Biochemist: The target is a DUF6881 domain-containing protein from Flavobacterium columnare: MRYYKIEWIHNNNEEYPYLYILEIDSLQDETKKMEFYRDGRVYYATENIENGTFLSPIKFNDINDYNNSDDGEILKGIEITEENFNKQWLKGLACL

The starting nanobody, numbered sequentially rather than by an antibody scheme, is: EVQLVESGGGLVQAGGSLRLSCVASGIGANFIRAAWYRQPPGNERDWVATIYIIVKYYADSVKGRFTVSRDNAKNTLYLQMNSLEPEDTATYYCWDYKNRIWGQGTLVTVSS

Predicted structure:
């Protein structure tokens, strides 16, 4: 399993997330995702649960796809540790 | 209720260009994760392009000719189609991954 954090820098309204955290398996499929919103909402998905969001139907190719800018919006993606992912995941669940 | 309405289809000569639009309406409607599909006459729907956050993906048959984009303020998804070929003739549909809904489609006919 590999773990990633993706910041989305934009001037859209509060219906657009500002942060994603991902768990990715050896087949490059998302197995866990959590989305964070500026108004404090949190949505998440696992292989068995869709709570406000869903796992990507597209293979995760490379974290560099998430170091990108377009039309005044910026994605900043990094690989994180399992420990850091689990801490952020549990923190997000506590906001439910 | 989220609704999607495509427009901009029509008849165009090979080598020409068209821009398709898809407008989303309803509570929670946006194109954070959205796609274009097309259905050639007598065939199944084929994937064309996806926008996922700001990352863009294309079918091999349209790479370099088609560009997907969106305007978040207008809640509109676009497909810019350049260098059109007769094989691009199809009804084009937008798809909202979140709500799992289709638009009604817009017909593109490319003549030789």
């Amino acid at each position: 399993m590999r773990y990633y954090k993706i910041e989305w820098i934009h001037n859209n309204n509060e219906e657009y997330p500002y942060l994603y955290i991902l768990e990715i398996d050896s087949l490059q499929d998302e197995t866990k995702k959590m989305e964070f919103y500026r108004d404090g909402r949190v949505y998440y998905a696992t292989e068995n649960i869709e709570n406000g969001t869903f796992l990507s139907p597209i293979k995760f190719n490379d974290i560099n796809d998430y170091n990108n800018s377009d039309d005044g919006e910026i994605l900043k993606g990094i690989e994180i540790t399992e420990e850091n992912f689990n801490k952020q995941w549990l923190k997000g669940l506590a906001c439910l | 209720e989220v609704q999607l309405v495509e427009s901009g289809g029509g008849l165009v000569q090979a080598g020409g260009s068209l821009r398709l639009s898809c407008v989303a309406s309803g509570i929670g409607a946006n194109f954070i994760r959205a796609a274009w599909y097309r259905q050639p006459p007598g065939n199944e729907r084929d994937w064309v392009a996806t926008i996922y956050i700001i990352v863009k993906y294309y079918a091999d048959s349209v790479k370099g000719r088609f560009t997907v984009s969106r305007d978040n303020a207008k809640n509109t998804l676009y497909l810019q189609m350049n260098s059109l070929e007769p094989e691009d003739t199809a009804t084009y549909y937008c798809w909202d991954y979140k709500n799992r809904i289709w638009g009604q489609g817009t017909l593109v006919t490319v003549s030789s």

Structural biologist: Every structure and outcome we discuss is computed, not measured.

Biochemist: The first variant combines I53E and Y57S in the nanobody's CDR2. Ile53 rests against the target's Trp8, Tyr20 and Leu75, and Tyr57 against its Ile58. Should I expect a boost in binding?

Structural biologist: No, expect a steep decline. Glu53 loses target Leu75, and Ser57 hardly reaches target Ile58. A charge in a hydrophobic patch is probably costly, though either mutation could contribute. The starting design remains our template.

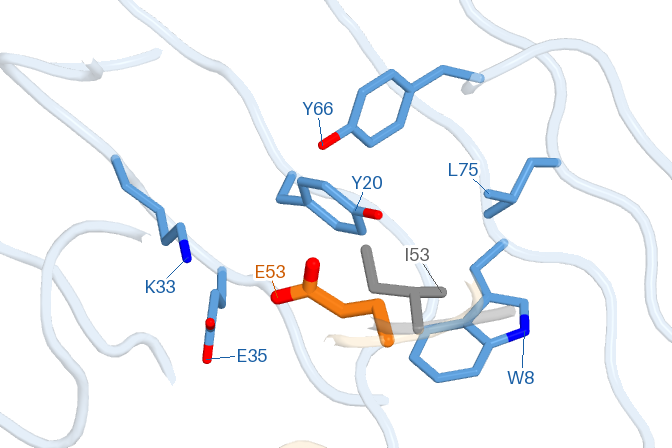
I53E near target Trp8, Tyr20 and Leu75, with the old side chain gray, the new one orange and target residues blue. Here and below, any dashes link polar atoms that lie close in one sampled model; only those that persist from model to model count as bonds in the text.

Biochemist: Binder Tyr52 hydrogen-bonds to the target's Lys33 and touches its Ser56, while Tyr97 in CDR3 lies against target Phe54 and Pro57. Do Y52D and Y97F together make the association less stable?

Structural biologist: No, predicted stability is about the same, so the template stays. Asp52 hydrogen-bonds to target Tyr66 instead, and Phe97 trades target Phe54 for Ile58. Gains and losses may cancel.

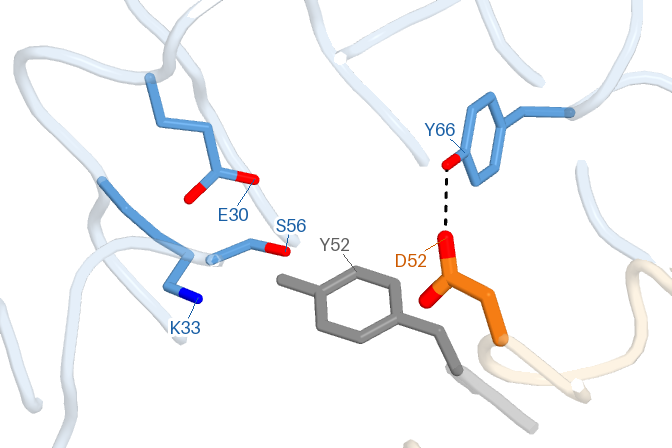
Y52D with target Glu30, Lys33, Ser56 and Tyr66.

Biochemist: Lys98 in CDR3 only grazes the target's Gly52 and Phe54. Is K98I tolerated without loss of affinity?

Structural biologist: No, predicted affinity falls. Ile98 makes little contact with target Phe54, and binder Arg33 loses its packing on that ring. The branched hydrophobic side chain seems to gain nothing in return.

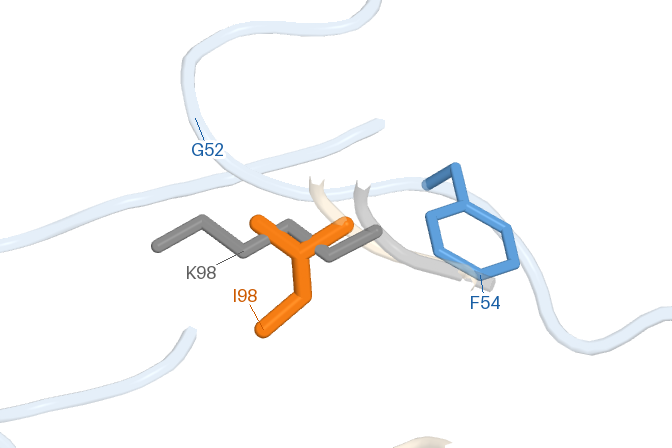
K98I beside target Gly52 and Phe54.

Biochemist: Lys56 in CDR2 forms a salt bridge with target Asp70, and binder Tyr97 meets target Phe54 and Pro57. Is binding diminished in the K56S, Y97L variant?

Structural biologist: Yes, it is predicted to be greatly diminished. No reliable binding arrangement emerges, so I cannot describe new contacts. Removing both a charge pair and an aromatic ring may be too much.

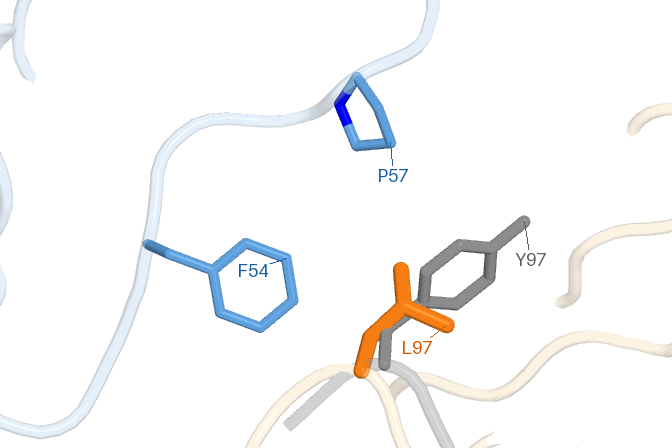
Y97L with target Phe54 and Pro57.

Biochemist: Arg33 in CDR1 has a salt bridge to target Glu35, a hydrogen bond to Thr53 and contact with Phe54, and lies near the target's Lys33. Binder Lys98 skims the surface. Should I expect R33P with K98Q to boost binding?

Structural biologist: Yes, a boost is likely, and this becomes the template. Pro33 sits against target Phe54 and Ile58, and Gln98 also settles on Phe54. Better packing and relief from like-charge repulsion may outweigh the lost salt bridge, but neither mutation can take the credit alone.

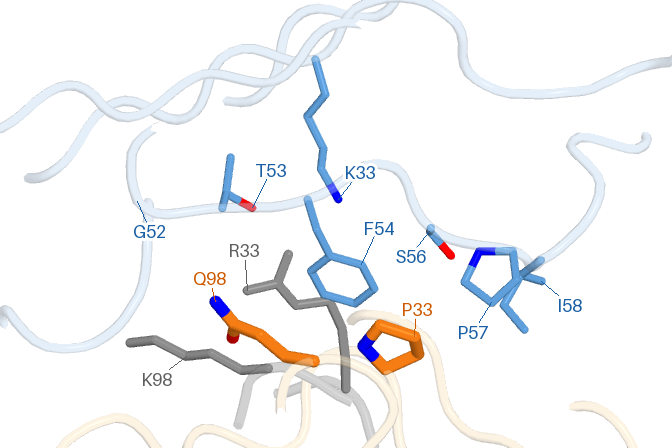
R33P and K98Q near target Lys33, Phe54 and Ile58.

Biochemist: Binder Tyr52 now hydrogen-bonds to the target's Glu30 and Lys33 and touches its Ser56, Ile58 and Tyr66. Does Y52W make the association less stable?

Structural biologist: Yes, far less stable in the prediction. Of those partners, Trp52 keeps only Tyr66. The bulkier indole probably fits poorly in this partly polar spot.

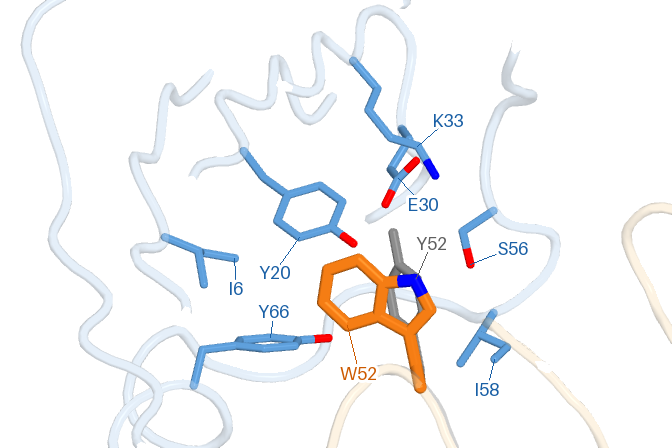
Y52W among target Glu30, Lys33, Ser56, Ile58 and Tyr66.

Biochemist: I53V shortens the binder side chain that meets target Trp8, Tyr20 and Leu75. Is it tolerated without loss of affinity?

Structural biologist: No, the predicted loss is large. Val53 keeps the same partners, but binder Pro33 and Tyr97 both lose target Ile58. Valine may underfill the patch and shift the neighboring loops.

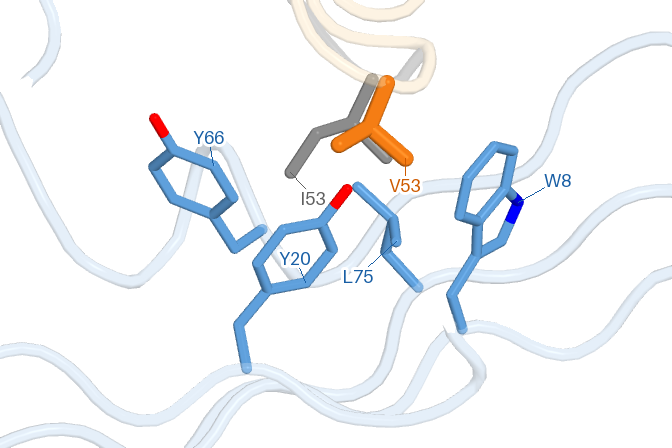
I53V against target Trp8, Tyr20 and Leu75.

Biochemist: Ile32 in CDR1 leans on target Trp8 and Tyr16, and Val55 in CDR2 on target Asp65 and Tyr66. Is binding diminished with I32M and V55N?

Structural biologist: Yes, modelled binding is weaker. Met32 keeps both aromatic partners, while Asn55 exchanges its packing for hydrogen bonds to the target's Asn68 and Asp65 backbone. Those bonds may not repay the lost nonpolar contact, although methionine could share the blame.

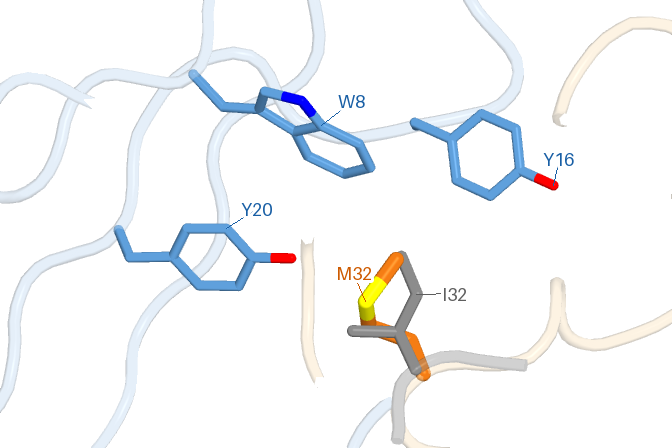
I32M with target Trp8, Tyr16 and Tyr20.

Biochemist: The template's Pro33 touches target Phe54 and Ile58. Should I expect P33F to strengthen binding?

Structural biologist: Yes, expect a gain, and Phe33 joins the template. It spans the target's Phe54, Ser56, Pro57 and Ile58. A broad nonpolar ring seems to cover this loop more fully than proline can.

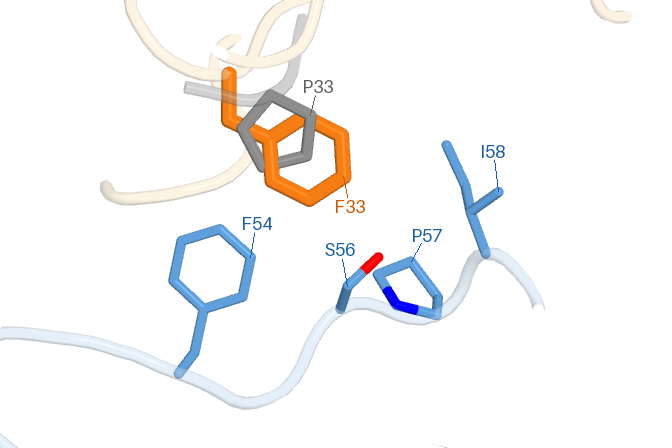
P33F along target Phe54, Ser56, Pro57 and Ile58.

Biochemist: Back at binder Ile53, against target Trp8, Tyr20 and Leu75, does I53L destabilize the association?

Structural biologist: Yes, computed stability drops. Leu53 retains those partners and adds target Tyr66, so the contacts alone don't explain it. Leucine is the same size but branches farther from the backbone, which suggests that shape matters.

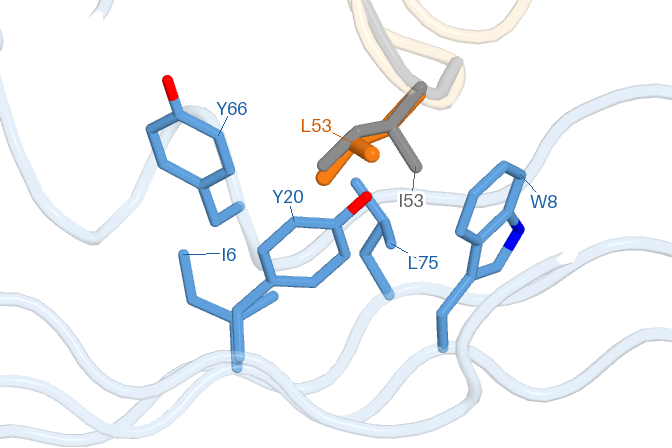
I53L among target Trp8, Tyr20, Tyr66 and Leu75.

Biochemist: Ile54 in CDR2 lies across target Asn68, Ser69, Asp70, Glu73 and Leu75, and Arg100 in CDR3 forms a salt bridge with target Glu50. Are I54V and R100M tolerated together?

Structural biologist: No, predicted affinity falls sharply. Val54 touches only target Tyr66 and Leu75, and Met100 finds no lasting partner. Both reduced packing and the missing salt bridge are plausible causes.

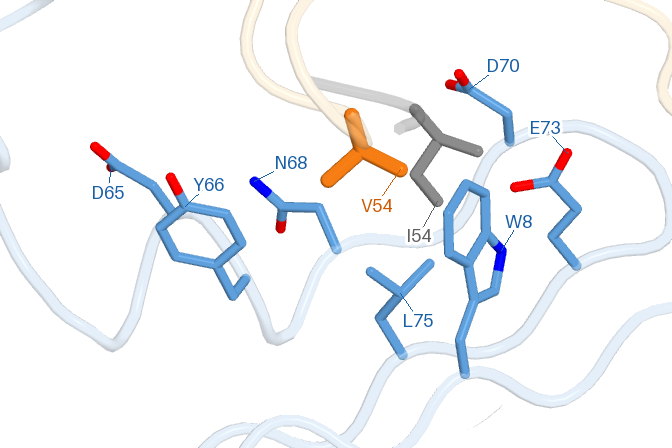
I54V near target Tyr66, Asn68, Asp70, Glu73 and Leu75.

Biochemist: Binder Phe33 covers target Phe54 and Ser56 through Ile58, and binder Ile53 occupies the patch around target Trp8. Is binding diminished in the F33L, I53M variant?

Structural biologist: Yes, according to the prediction. Met53 additionally reaches target Ile6 and Tyr66, but Leu33 lets go of target Pro57 and Ile58. Extra reach at one site may not make up for thinner coverage at the other.

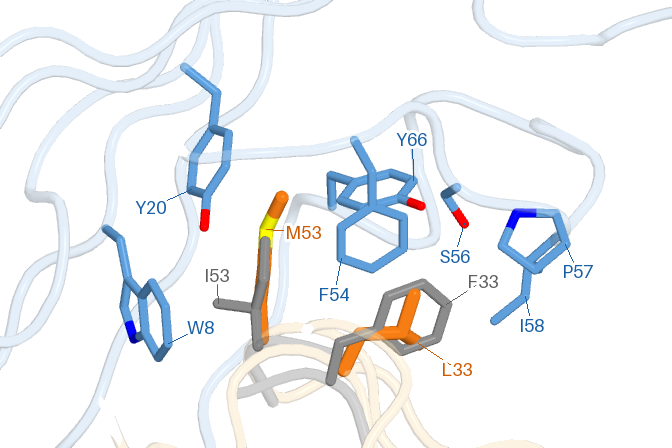
I53M and F33L with target Trp8, Tyr20, Phe54, Pro57 and Ile58.

Biochemist: In the current template, Tyr52 hydrogen-bonds to target Lys33 and rests on target Tyr66. Should I expect Y52E to boost binding?

Structural biologist: Yes, a boost is predicted, making this the new template. Glu52 gives up the Lys33 bond but both touches and hydrogen-bonds to Tyr66. That carboxylate–hydroxyl pairing may outweigh the nearby negative charge of target Glu30.

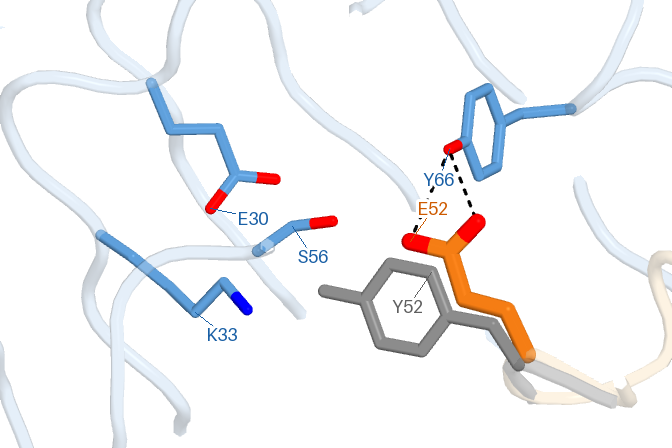
Y52E beside target Glu30, Lys33 and Tyr66.

Biochemist: Binder Ile32 contacts target Trp8 and Tyr16, and binder Arg100 pairs with target Glu50. Do I32V and R100Y make the association less stable?

Structural biologist: Yes, the modelled association is much less stable. Val32 keeps both partners, while Tyr100 makes no consistent contact. I suspect the lost salt bridge, but the smaller valine could also matter.

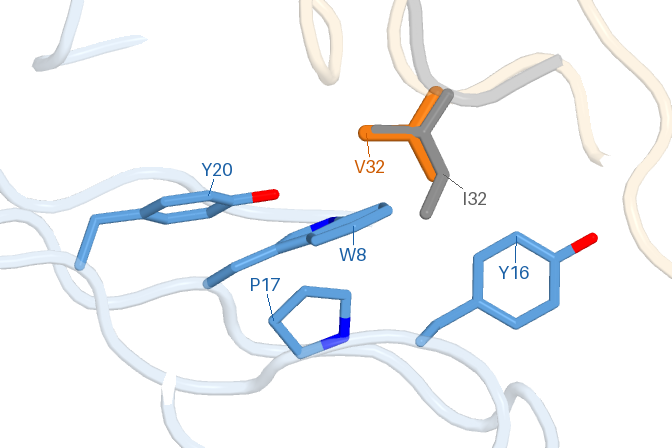
I32V near target Trp8, Tyr16 and Pro17.

Biochemist: F33Y adds a hydroxyl to the binder ring lying on target Phe54, Ser56, Pro57 and Ile58. Is it tolerated without loss of affinity?

Structural biologist: No, expect affinity to fall. Tyr33 hydrogen-bonds to the target's Lys33 and Glu35, but keeps only Phe54 of the earlier partners. Satisfying the hydroxyl probably draws the ring off the loop.

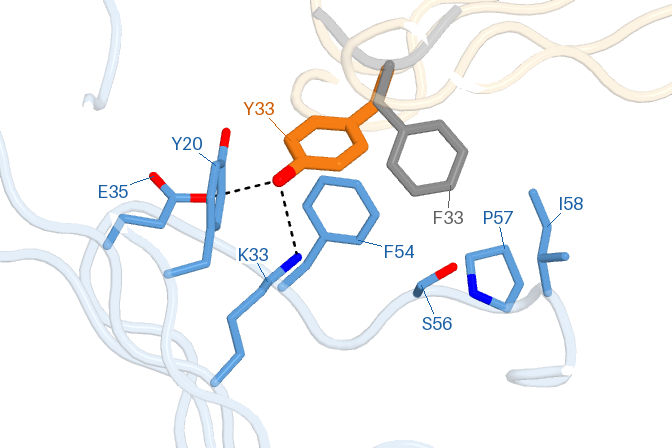
F33Y with target Lys33, Glu35, Phe54 and Ile58.

Biochemist: Tyr57 in CDR2 rests against target Ile58. Is binding diminished in the Y57R variant?

Structural biologist: No, predicted binding is about the same, and the template keeps tyrosine. Arg57 replaces that contact with a hydrogen bond to target Tyr66, apparently an even exchange.

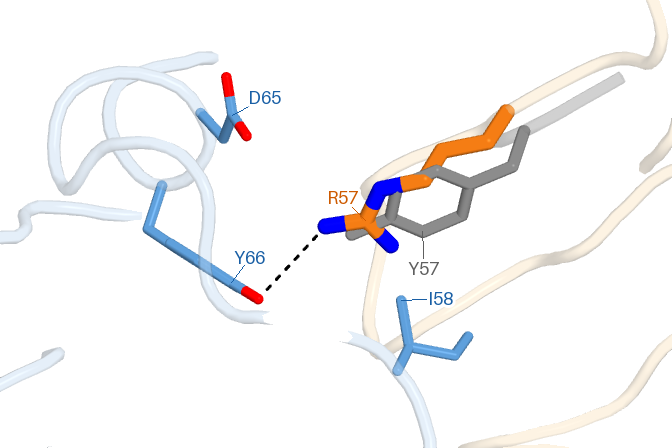
Y57R near target Ile58, Asp65 and Tyr66.

Biochemist: With binder Ile32 still against target Trp8 and Tyr16, should I expect I32P to boost binding?

Structural biologist: No, expect a decline. Pro32 touches both rings, but nearby hydrogen bonds rearrange: the backbone of binder Phe31 gains one to target Tyr16, and framework Asn72 loses its bond to target Asn12. Proline may bend CDR1 unfavorably.

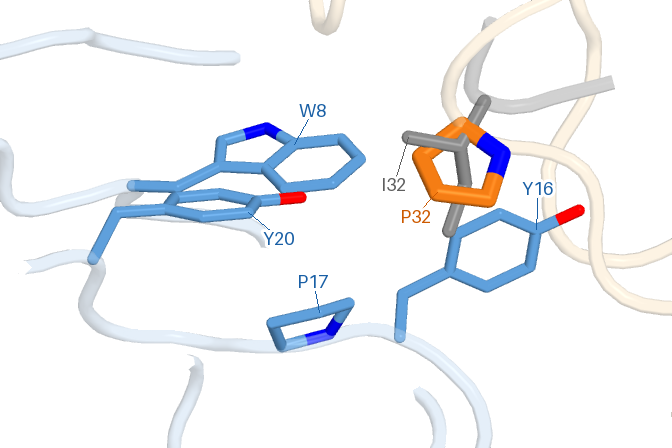
I32P beside target Trp8, Tyr16 and Pro17.

Biochemist: And I32W, replacing that same isoleucine on target Trp8 and Tyr16? Does it make the association less stable?

Structural biologist: Yes, predicted stability drops greatly. Trp32 keeps those partners and also reaches target Pro17 and Glu35, so its contacts offer no clear explanation. The indole may be too bulky to sit comfortably.

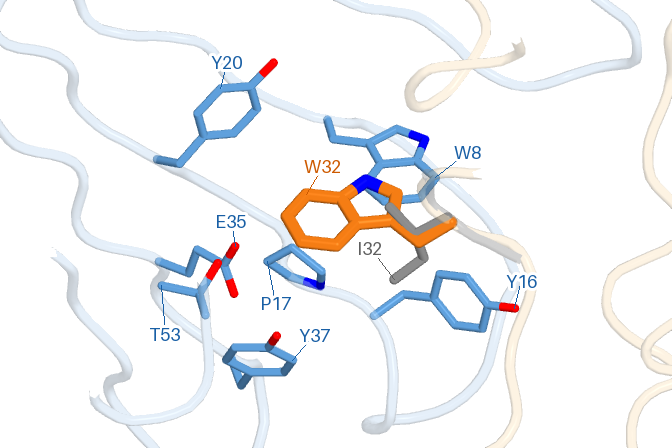
I32W among target Trp8, Tyr16, Pro17 and Glu35.

Biochemist: Tyr97 in CDR3 lies on target Phe54 and Pro57. Is Y97I tolerated without loss of affinity?

Structural biologist: No, a large loss is predicted. Ile97 holds only Pro57, and binder Phe33 slips from target Phe54, Ser56 and Ile58 toward Tyr20. The tyrosine ring probably both covers the loop and helps keep Phe33 in place.

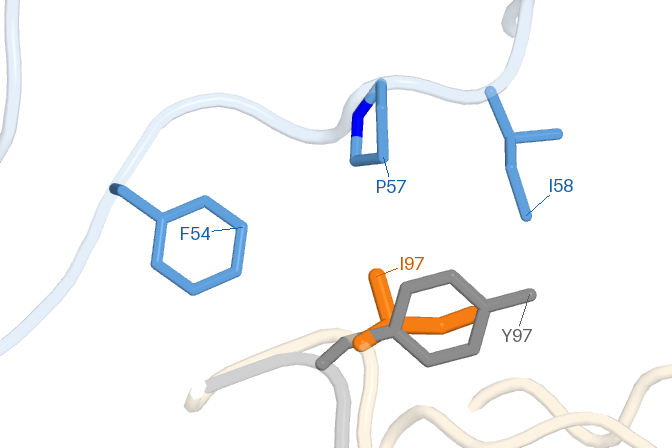
Y97I with target Phe54, Pro57 and Ile58.

Biochemist: Which design comes out best overall?

Structural biologist: The one carrying R33F, Y52E and K98Q, which is predicted to bind far better than the start and has a confidently modelled interface: EVQLVESGGGLVQAGGSLRLSCVASGIGANFIFAAWYRQPPGNERDWVATIEIIVKYYADSVKGRFTVSRDNAKNTLYLQMNSLEPEDTATYYCWDYQNRIWGQGTLVTVSS

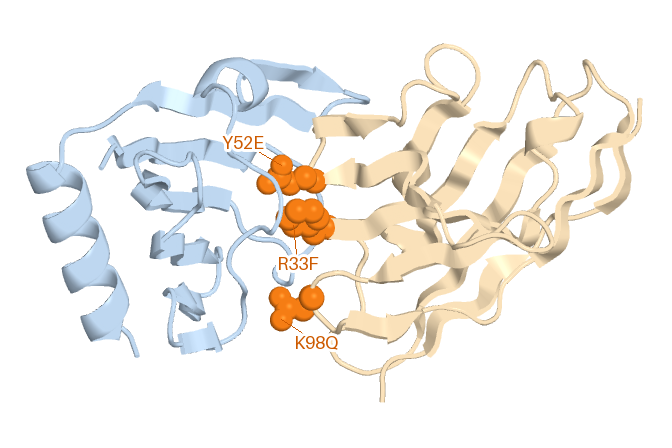
The final complex, with the target pale blue, the binder pale orange and the side chains changed by R33F, Y52E and K98Q as orange spheres.

Biochemist: So what does this target want from a binder?

Structural biologist: The predictions favor closely fitted hydrophobic side chains in two areas. Around the target's Trp8, Tyr16, Tyr20 and Leu75, they favor isoleucine at binder positions 32 and 53. On the target loop from Phe54 to Ile58, they favor phenylalanine at binder position 33 and an aromatic ring at 97, with Gln98 alongside, though its own contribution is never isolated.

At binder position 52, they favor glutamate bonding to target Tyr66, while position 57 accepts tyrosine or arginine. The packing of binder Ile54 and Val55 looks worth keeping, as do the salt bridges from binder Lys56 and Arg100 to target Asp70 and Glu50, respectively, but that evidence comes only from paired mutations.

In the binder, they argue against tryptophan at 32 or 52, proline at 32, a ring hydroxyl at 33, isoleucine at 97 or 98, and even valine or leucine at 53. On this surface, a side chain's fit appears to matter more than how many neighbors it reaches.